# Designing a minibinder against the ferric uptake regulation protein

A tyrosine stands on a helix of the bacterial ferric uptake regulation protein, with charged side chains and open loops nearby. This is the site our 77-residue minibinder faces. All structures and outcomes here are computed, and no affinity has been measured.

Target sequence: MDQKRLEVFQQFAAEKGLKSTRQRDSIVATFLKSDAHLSVEDLHHLVQEVNPKIGYATVYRTLKLLAESGLAVERKFDDGQARYEHLDPEEHHDHLICLDCGEIVEFEDKQIEALQEEVADRLGFHVVSHNLDMYGYCSKCRKERG

Starting binder: QYVSEEEIIKSAKELGLKLIKEIKEDGKEYGADYLVYNKDGKVAAFVSLDEDGEKMYLYVIDKHKNIIAEKELKLLQ

In silico complex, binder last:
């Protein structure tokens, strides 16, 4: 269980004037334990194993709060489904996203990371987090386009 | 706390749902209070009480079950 990130979220929610609830905490804990890109439907299914009374809207609102807090990022892929990925500053992954089939390929490249650090240093920035998303066509879909 | 069928239909139309076939109590699919079915027999929206039990919202969903619009409903007092 990622207790520190749960506490960060709870403080964020309190600052917005929201009451702490067992349902919301359960949703957050379940989300933070997953390493998949989860839709609202995916997360709703997972949390119903813990508490079948948790509603779809509660999961949706919790994911929106997670995104506002900086603990998640919402991505809408080409298949039309919105998915959420939790942010871990120590495990940032870059993405290649196929515009045709929606395939997501995670990657990390040391040369890209070094260039990003060099740019930040040169411009005097302290970088807290970053994302690099590249959109294009996977090898399969490239062949179909000719 | 209750919401009228009229308020649900009115709010759904304001959010772009044109043809509503019926409104039913949700069995367990969404953990919601009501499901709004379009003319094709598919769930196009649902009504859910917030977790504090104080406000009701109508949520419009697309074919991928993304929530694409929402509106607070006027409750019968």
């Amino acid at each position: 269980m990622d207790q520190k990130r749960l506490e960060v979220f709870q403080q964020f929610a309190a600052e917005k004037g929201l009451k702490s609830t067992r349902q919301r905490d359960s949703i957050v804990a379940t989300f933070l334990k997953s390493d998949a890109h989860l839709s609202v439907e995916d997360l709703h299914h997972l949390v119903q194993e813990v508490n079948p009374k948790i509603g779809y809207a509660t999961v949706y609102r919790t994911l929106k709060l997670l995104a506002e807090s900086g603990l998640a990022v919402e991505r809408k892929f080409d298949d039309g489904q919105a998915r959420y990925e939790h942010l871990d500053p120590e495990e940032h992954h870059d993405h290649l996203i196929c515009l045709d089939c929606g395939e997501i390929v995670e990657f990390e490249d040391k040369q890209i990371e070094a260039l990003q650090e060099e740019v930040a240093d040169r411009l005097g920035f302290h970088v807290v987090s970053h994302n690099l998303d590249m959109y294009g066509y996977c090898s399969k879909c490239r062949k179909e386009r000719g | 706390q209750y919401v009228s069928e009229e308020e649900i239909i009115k709010s759904a139309k304001e959010l772009g749902l044109k043809l509503i076939k019926e409104i039913k109590e949700d069995g367990k699919e969404y953990g919601a209070d009501y499901l709004v079915y379009n003319k094709d027999g598919k769930v196009a929206a649902f009504v859910s009480l917030d977790e504090d039990g104080e406000k009701m919202y109508l949520y419009v969903i697309d074919k991928h079950k993304n929530i694409i619009a929402e509106k607070e409903l006027k409750l019968l007092q």

The tyrosine is the target's Y56, and the binder's Y30, F46 and I67 initially lie against it. Binder Y59 meets target A57, Y60 and R61, while binder E51 and K65 pair with target R24 and E41, respectively. Substitutions always refer to the binder.

## 1. K18P

Once K18P is in the sequence, predicted affinity is essentially unchanged. Neither lysine nor proline at this loop position keeps contact with the target, which probably explains the indifference. The starting design stays.

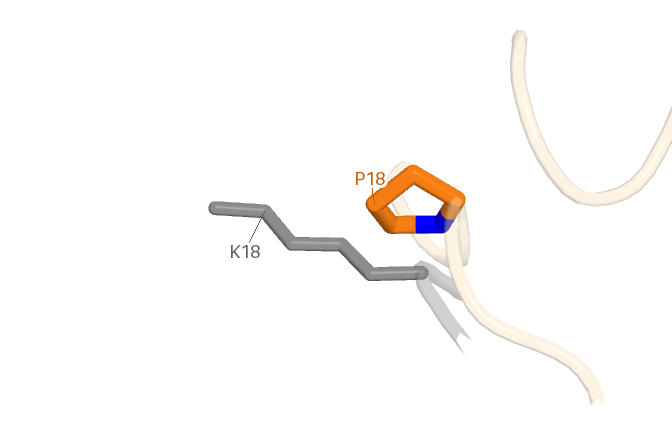
K18P, with no target residue near enough to draw; close-ups show old side chains in gray, new ones in orange and target residues in blue. Only one of the repeated predictions is pictured each time, with dashes for its possible hydrogen bonds; the discussion ignores those that don't recur across predictions.

## 2. F46P and Y59F

With F46P and Y59F, the binder is predicted to fall far short of the best design so far. No reliable bound arrangement emerges, so there are no new contacts to read.

Previously, binder F46 covered target Y56 and A57, and binder Y59 hydrogen-bonded to target R61. Proline may disrupt the third strand, and phenylalanine lacks tyrosine's hydroxyl. Either could matter, and both are discarded.

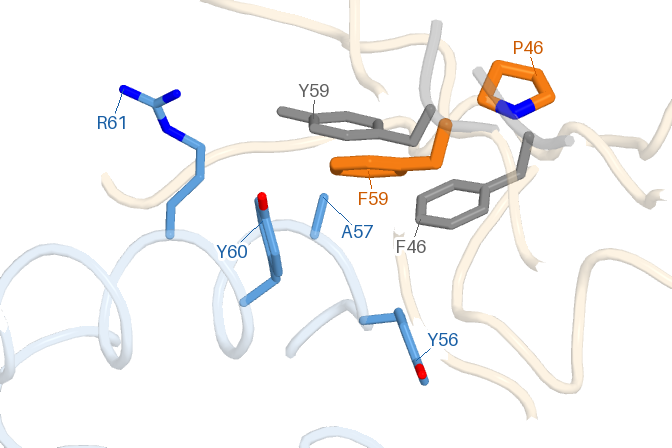
F46P and Y59F with target Y56, A57, Y60 and R61.

## 3. S48Q

Carrying S48Q, the modelled complex appears more stable. Serine on the third strand only grazed target A57. Glutamine lies against target G55 and A57 and hydrogen-bonds to T58 and the backbone of Y56 and A57.

Its longer reach and polar amide seem well suited to the start of a helix, where backbone groups lack their usual partners. Nearby contacts shift too, with binder K28 gaining a backbone hydrogen bond to target Q48. S48Q is carried forward.

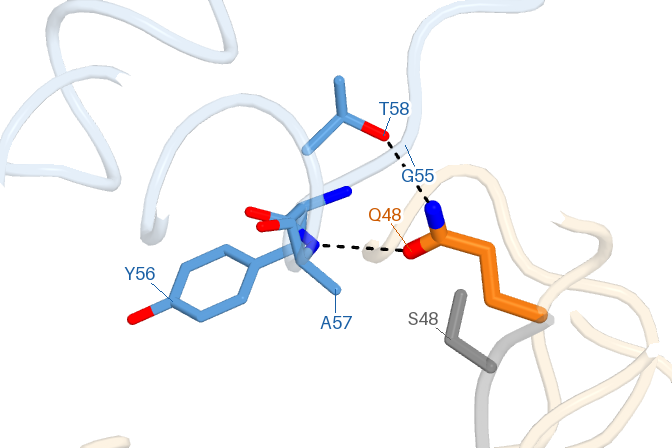
S48Q with target G55, Y56, A57 and T58.

## 4. G31A and F46I

Swapped into the best design so far, G31A and F46I boost predicted binding. Binder A31 brushes the same target surface as glycine did, plus P52 and K53. Binder I46 keeps contact with target Y56 but leaves A57, and binder Y59 regains target Y60.

Alanine may steady the loop, and branched isoleucine generally suits a strand, but their contributions cannot be separated. Both are kept.

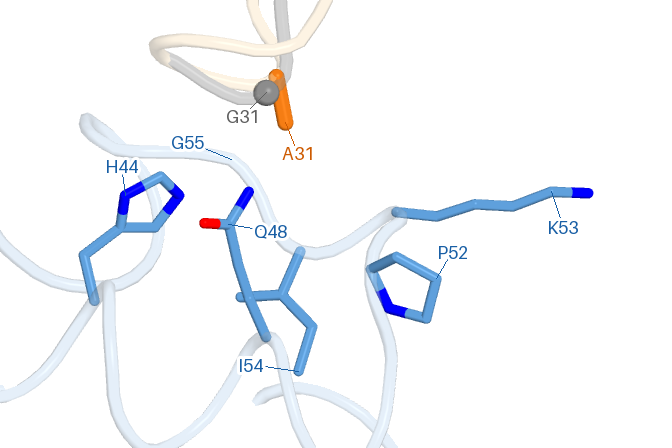
G31A with target H44, Q48 and P52 through G55.

## 5. K65A and E70D

Once K65A and E70D are introduced, predicted affinity is lower. Alanine in the binder's loop retains the backbone hydrogen bond to target Y56 but cannot form lysine's salt bridge with target E41. On the fifth strand, the shorter aspartate gives up glutamate's bridge to target R61. Lost charge pairing is a plausible cause, and neither substitution is retained.

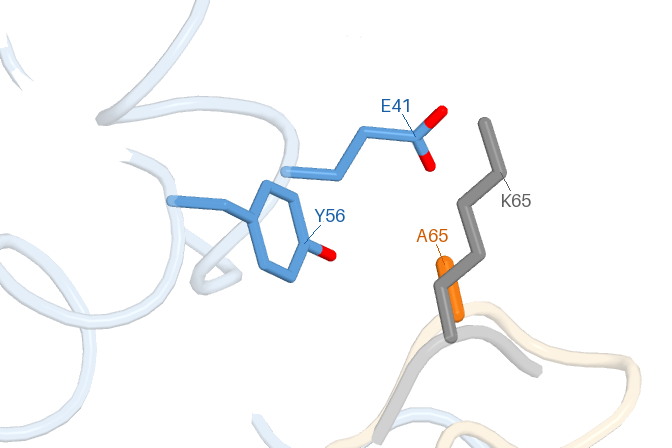
K65A with target E41 and Y56.

## 6. Y30F and E51R

Assessed with Y30F and E51R, the binder is predicted to perform like the best design so far. Binder F30 preserves both the packing and the backbone hydrogen bond with target Y56, suggesting the hydroxyl is dispensable.

Reversing the charge at loop position 51 breaks the salt bridge to target R24, but binder D52 takes it over, perhaps cushioning the loss. The pair is not adopted.

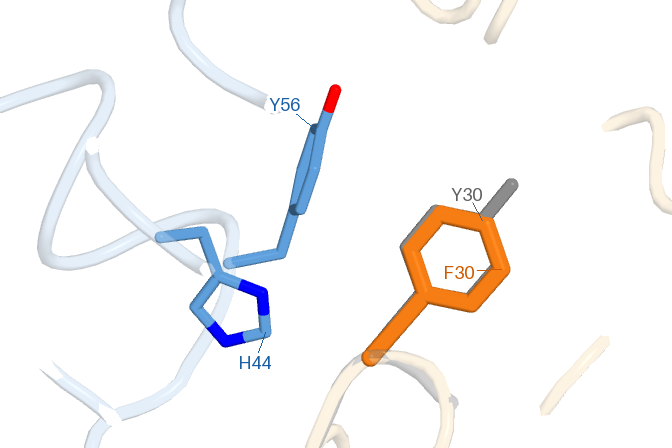
Y30F with target H44 and Y56.

## 7. E70Q

Carrying E70Q, the modelled complex appears about as stable as before. Neutral glutamine merely skims target R61, and binder E51 picks up the salt bridge instead. The bridge from position 70 therefore seems replaceable, pointing tentatively to K65A as the larger problem in variant 5. Binder E70 stays.

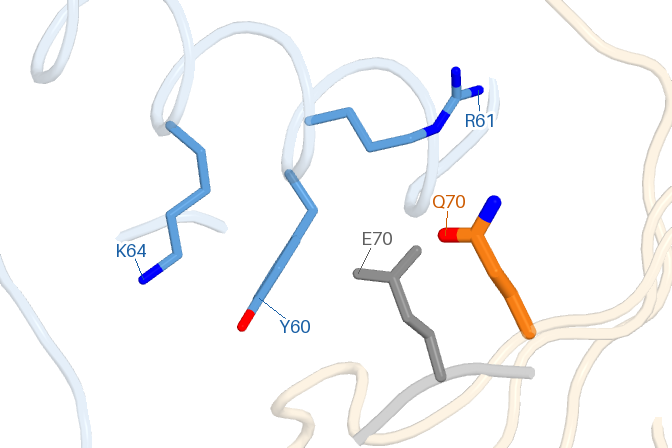
E70Q with target Y60, R61 and K64.

## 8. L19D, L49P and E51D

Added together, L19D, L49P and E51D strengthen predicted binding. Binder D51 forms salt bridges with both target R24 and R61, where glutamate engaged only R24. Binder P49, on the third strand, comes lightly against target R61, while loop position 19 remains out of contact.

An acid shared between arginines is an attractive explanation, although proline might help position it and no substitution is tested alone. All three enter the best design so far.

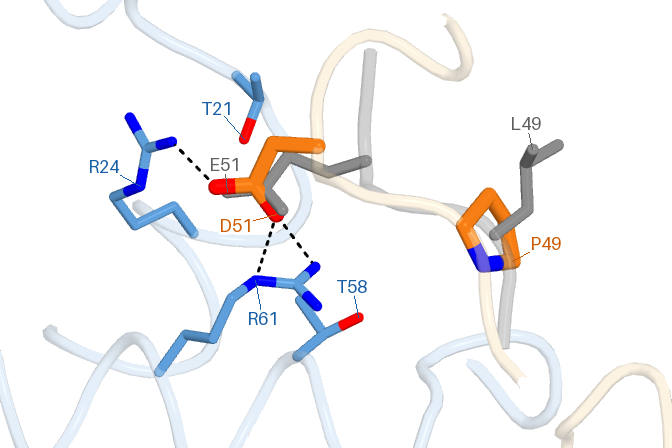
E51D and L49P with target T21, R24, T58 and R61.

## 9. E54D, L58I and E70S

Once E54D, L58I and E70S are in place, expected affinity drops. Binder D54 gains a loop salt bridge to target K19, and position 58 on the fourth strand stays clear of the target. Binder E70, by now only grazing target Y60, loses even that as serine.

Meanwhile, binder Y59 loses its packing on target Y60 and its hydrogen bond to R61, which may outweigh the new bridge. The variant is set aside.

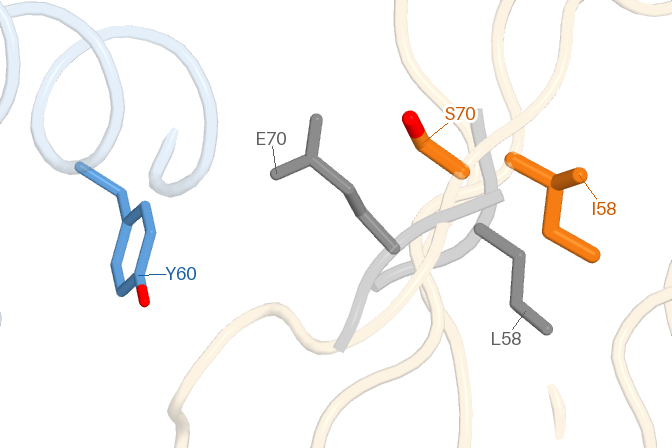
E70S and L58I with target Y60.

## 10. Y59N

With Y59N alone, the binder is predicted to underperform the best design so far. Tyrosine on the fourth strand rested against target A57 and Y60 and hydrogen-bonded to R61. Asparagine makes only glancing contact with A57 and R61. Polarity without the ring's reach and surface is apparently insufficient, so tyrosine stays.

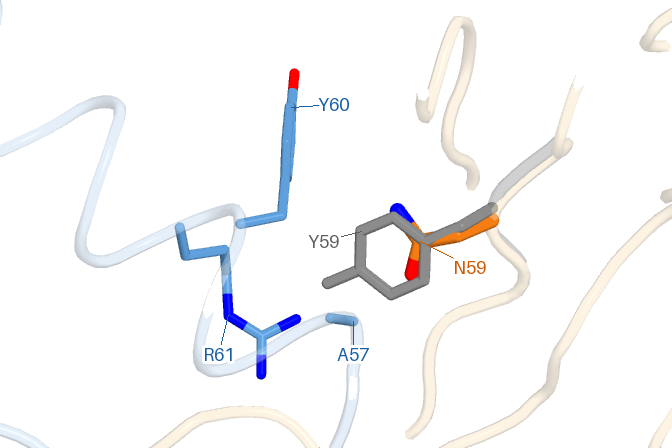
Y59N with target A57, Y60 and R61.

## 11. L58I and E70S

Carrying L58I and E70S, the modelled complex appears less stable, so E54D is not needed for the decline seen in variant 9. Neither new side chain holds the target, yet binder Y59 again loses its packing on target Y60 and its bond to R61. The effect may be indirect, through the positioning of that tyrosine. Neither substitution is kept.

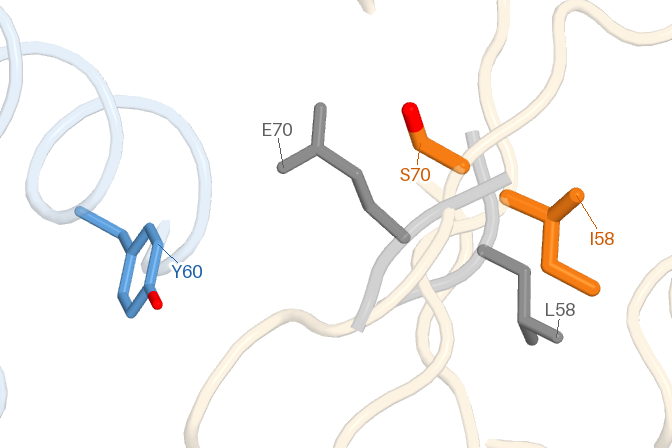
E70S and L58I with target Y60.

## 12. K65V and E70I

Placed in the best design so far, K65V and E70I impair predicted binding. Binder V65 packs against target Y56 but abandons E41. Binder I70 settles against target Y60, while binder Y59 loses that contact. The new hydrophobic contacts seem not to repay the lost salt bridge and tyrosine packing, and the pair is dropped.

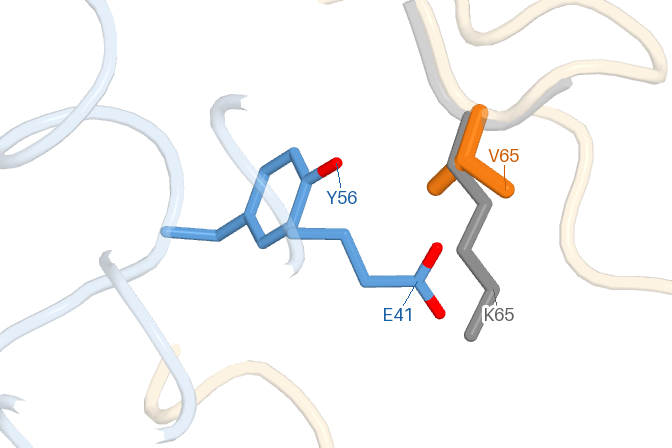
K65V and E70I with target E41 and Y56 shown only around the K65V side chains.

## 13. N66Y

Once N66Y is in the sequence, predicted affinity is much lower. The binder's loop asparagine hydrogen-bonded to the backbone of target G80 and A82. Tyrosine instead bonds to target K64 and E74 and lies against K76 and A82, while binder H64 loses its backbone bond to target Q81.

A compact amide matched to the target's backbone seems worth more than a bulky ring finding other partners. Asparagine stays.

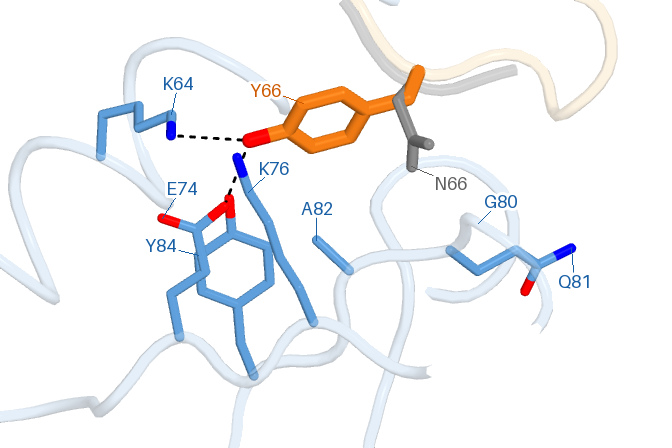
N66Y with target K64, E74, K76, G80, Q81, A82 and Y84.

## 14. E29Y, G41N and K65G

Assessed with the loop substitutions E29Y, G41N and K65G, the binder is predicted to do far worse. Binder Y29 loses glutamate's faint contact with target H44 and Q48, and position 41 touches nothing either way. Binder G65 keeps its backbone bond to target Y56 but loses E41, and binder N66 releases target G80.

Glycine may loosen this loop besides removing its charge, though the other substitutions could contribute. None is retained.

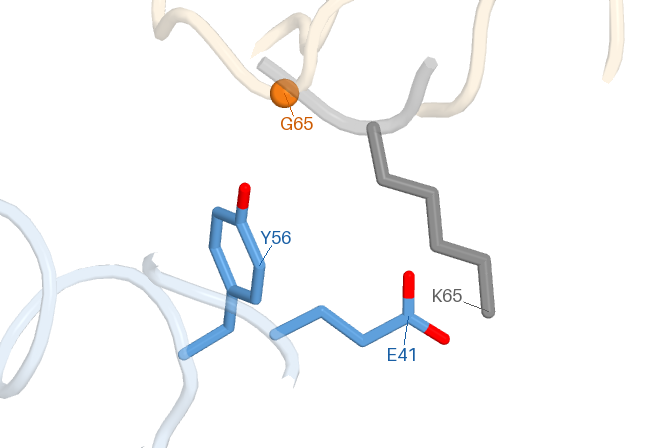
K65G with target E41 and Y56.

## 15. Y30V and H64S

Carrying Y30V and H64S, the modelled complex appears much less stable. Unlike phenylalanine earlier, valine at position 30 loses both the packing and the backbone bond with target Y56. Binder S64 keeps histidine's contacts with target D79 and G80 but loses Q81.

The missing aromatic ring is a likely cause, although H64S is not tested separately. Both are rejected.

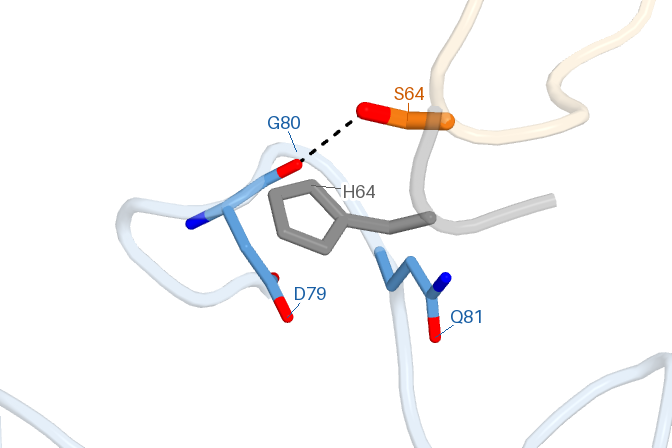
H64S with target D79, G80 and Q81.

## 16. A31F and Q48L

Swapped in together, A31F and Q48L sharply weaken predicted binding, and the binder finds no dependable placement. Leucine cannot make the side-chain hydrogen bonds that binder Q48 offered the target's helix. Phenylalanine may also crowd the space beside target P52 through G55, which alanine just touched. Without a trustworthy structure these remain inferences, and neither substitution is kept.

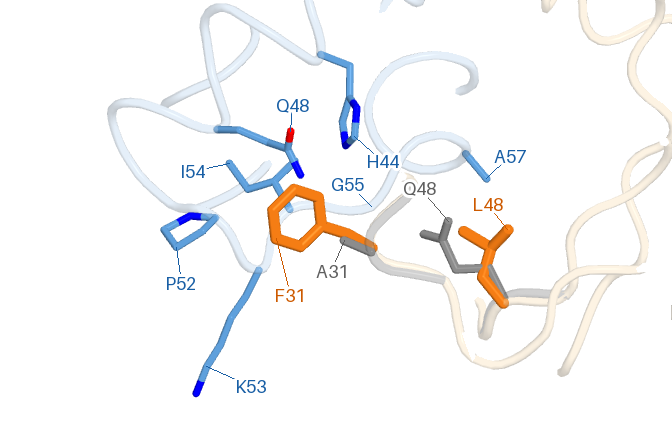
Q48L and A31F laid onto the earlier design's pose, with target H44, Q48, P52 through G55 and A57.

## What the target asks of a binder

The overall best is variant 8, carrying L19D, G31A, F46I, S48Q, L49P and E51D. It is predicted to bind far better than the starting design, with a confidently modelled interface.

Final binder: QYVSEEEIIKSAKELGLKDIKEIKEDGKEYAADYLVYNKDGKVAAIVQPDDDGEKMYLYVIDKHKNIIAEKELKLLQ

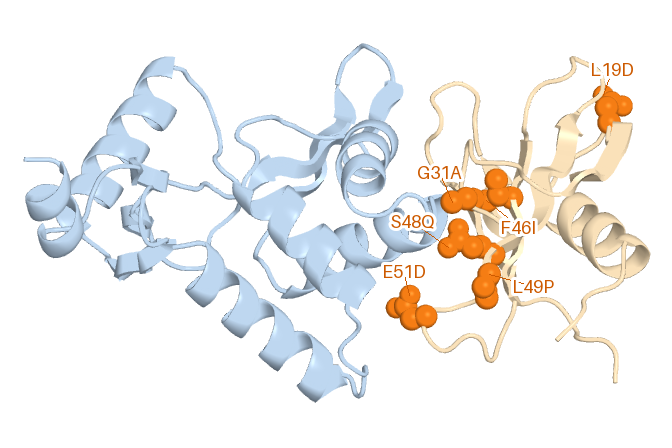
The final complex, with the target pale blue, the binder pale orange and side chains that differ from the start as orange spheres.

The predictions favor surrounding target Y56 with an aromatic ring at binder position 30 and hydrophobic side chains at 46 and 67. Substitutions tested alone give the clearest support for binder Q48 at the start of the target's helix, Y59 against target A57, Y60 and R61, and N66 against the backbone of target G80 and A82.

With less certainty, they favor binder D51 between target R24 and R61, K65 opposite target E41, H64 beside target D79 through Q81, and a small residue at binder position 31. They discourage bulk at binder position 66 and shortening of Y59. Combined substitutions also caution against proline at 46, leucine at 48, valine at 30, loss of the lysine at 65, and L58I with E70S. New contacts seem to help most when they leave the existing backbone hydrogen bonds and tyrosine packing intact.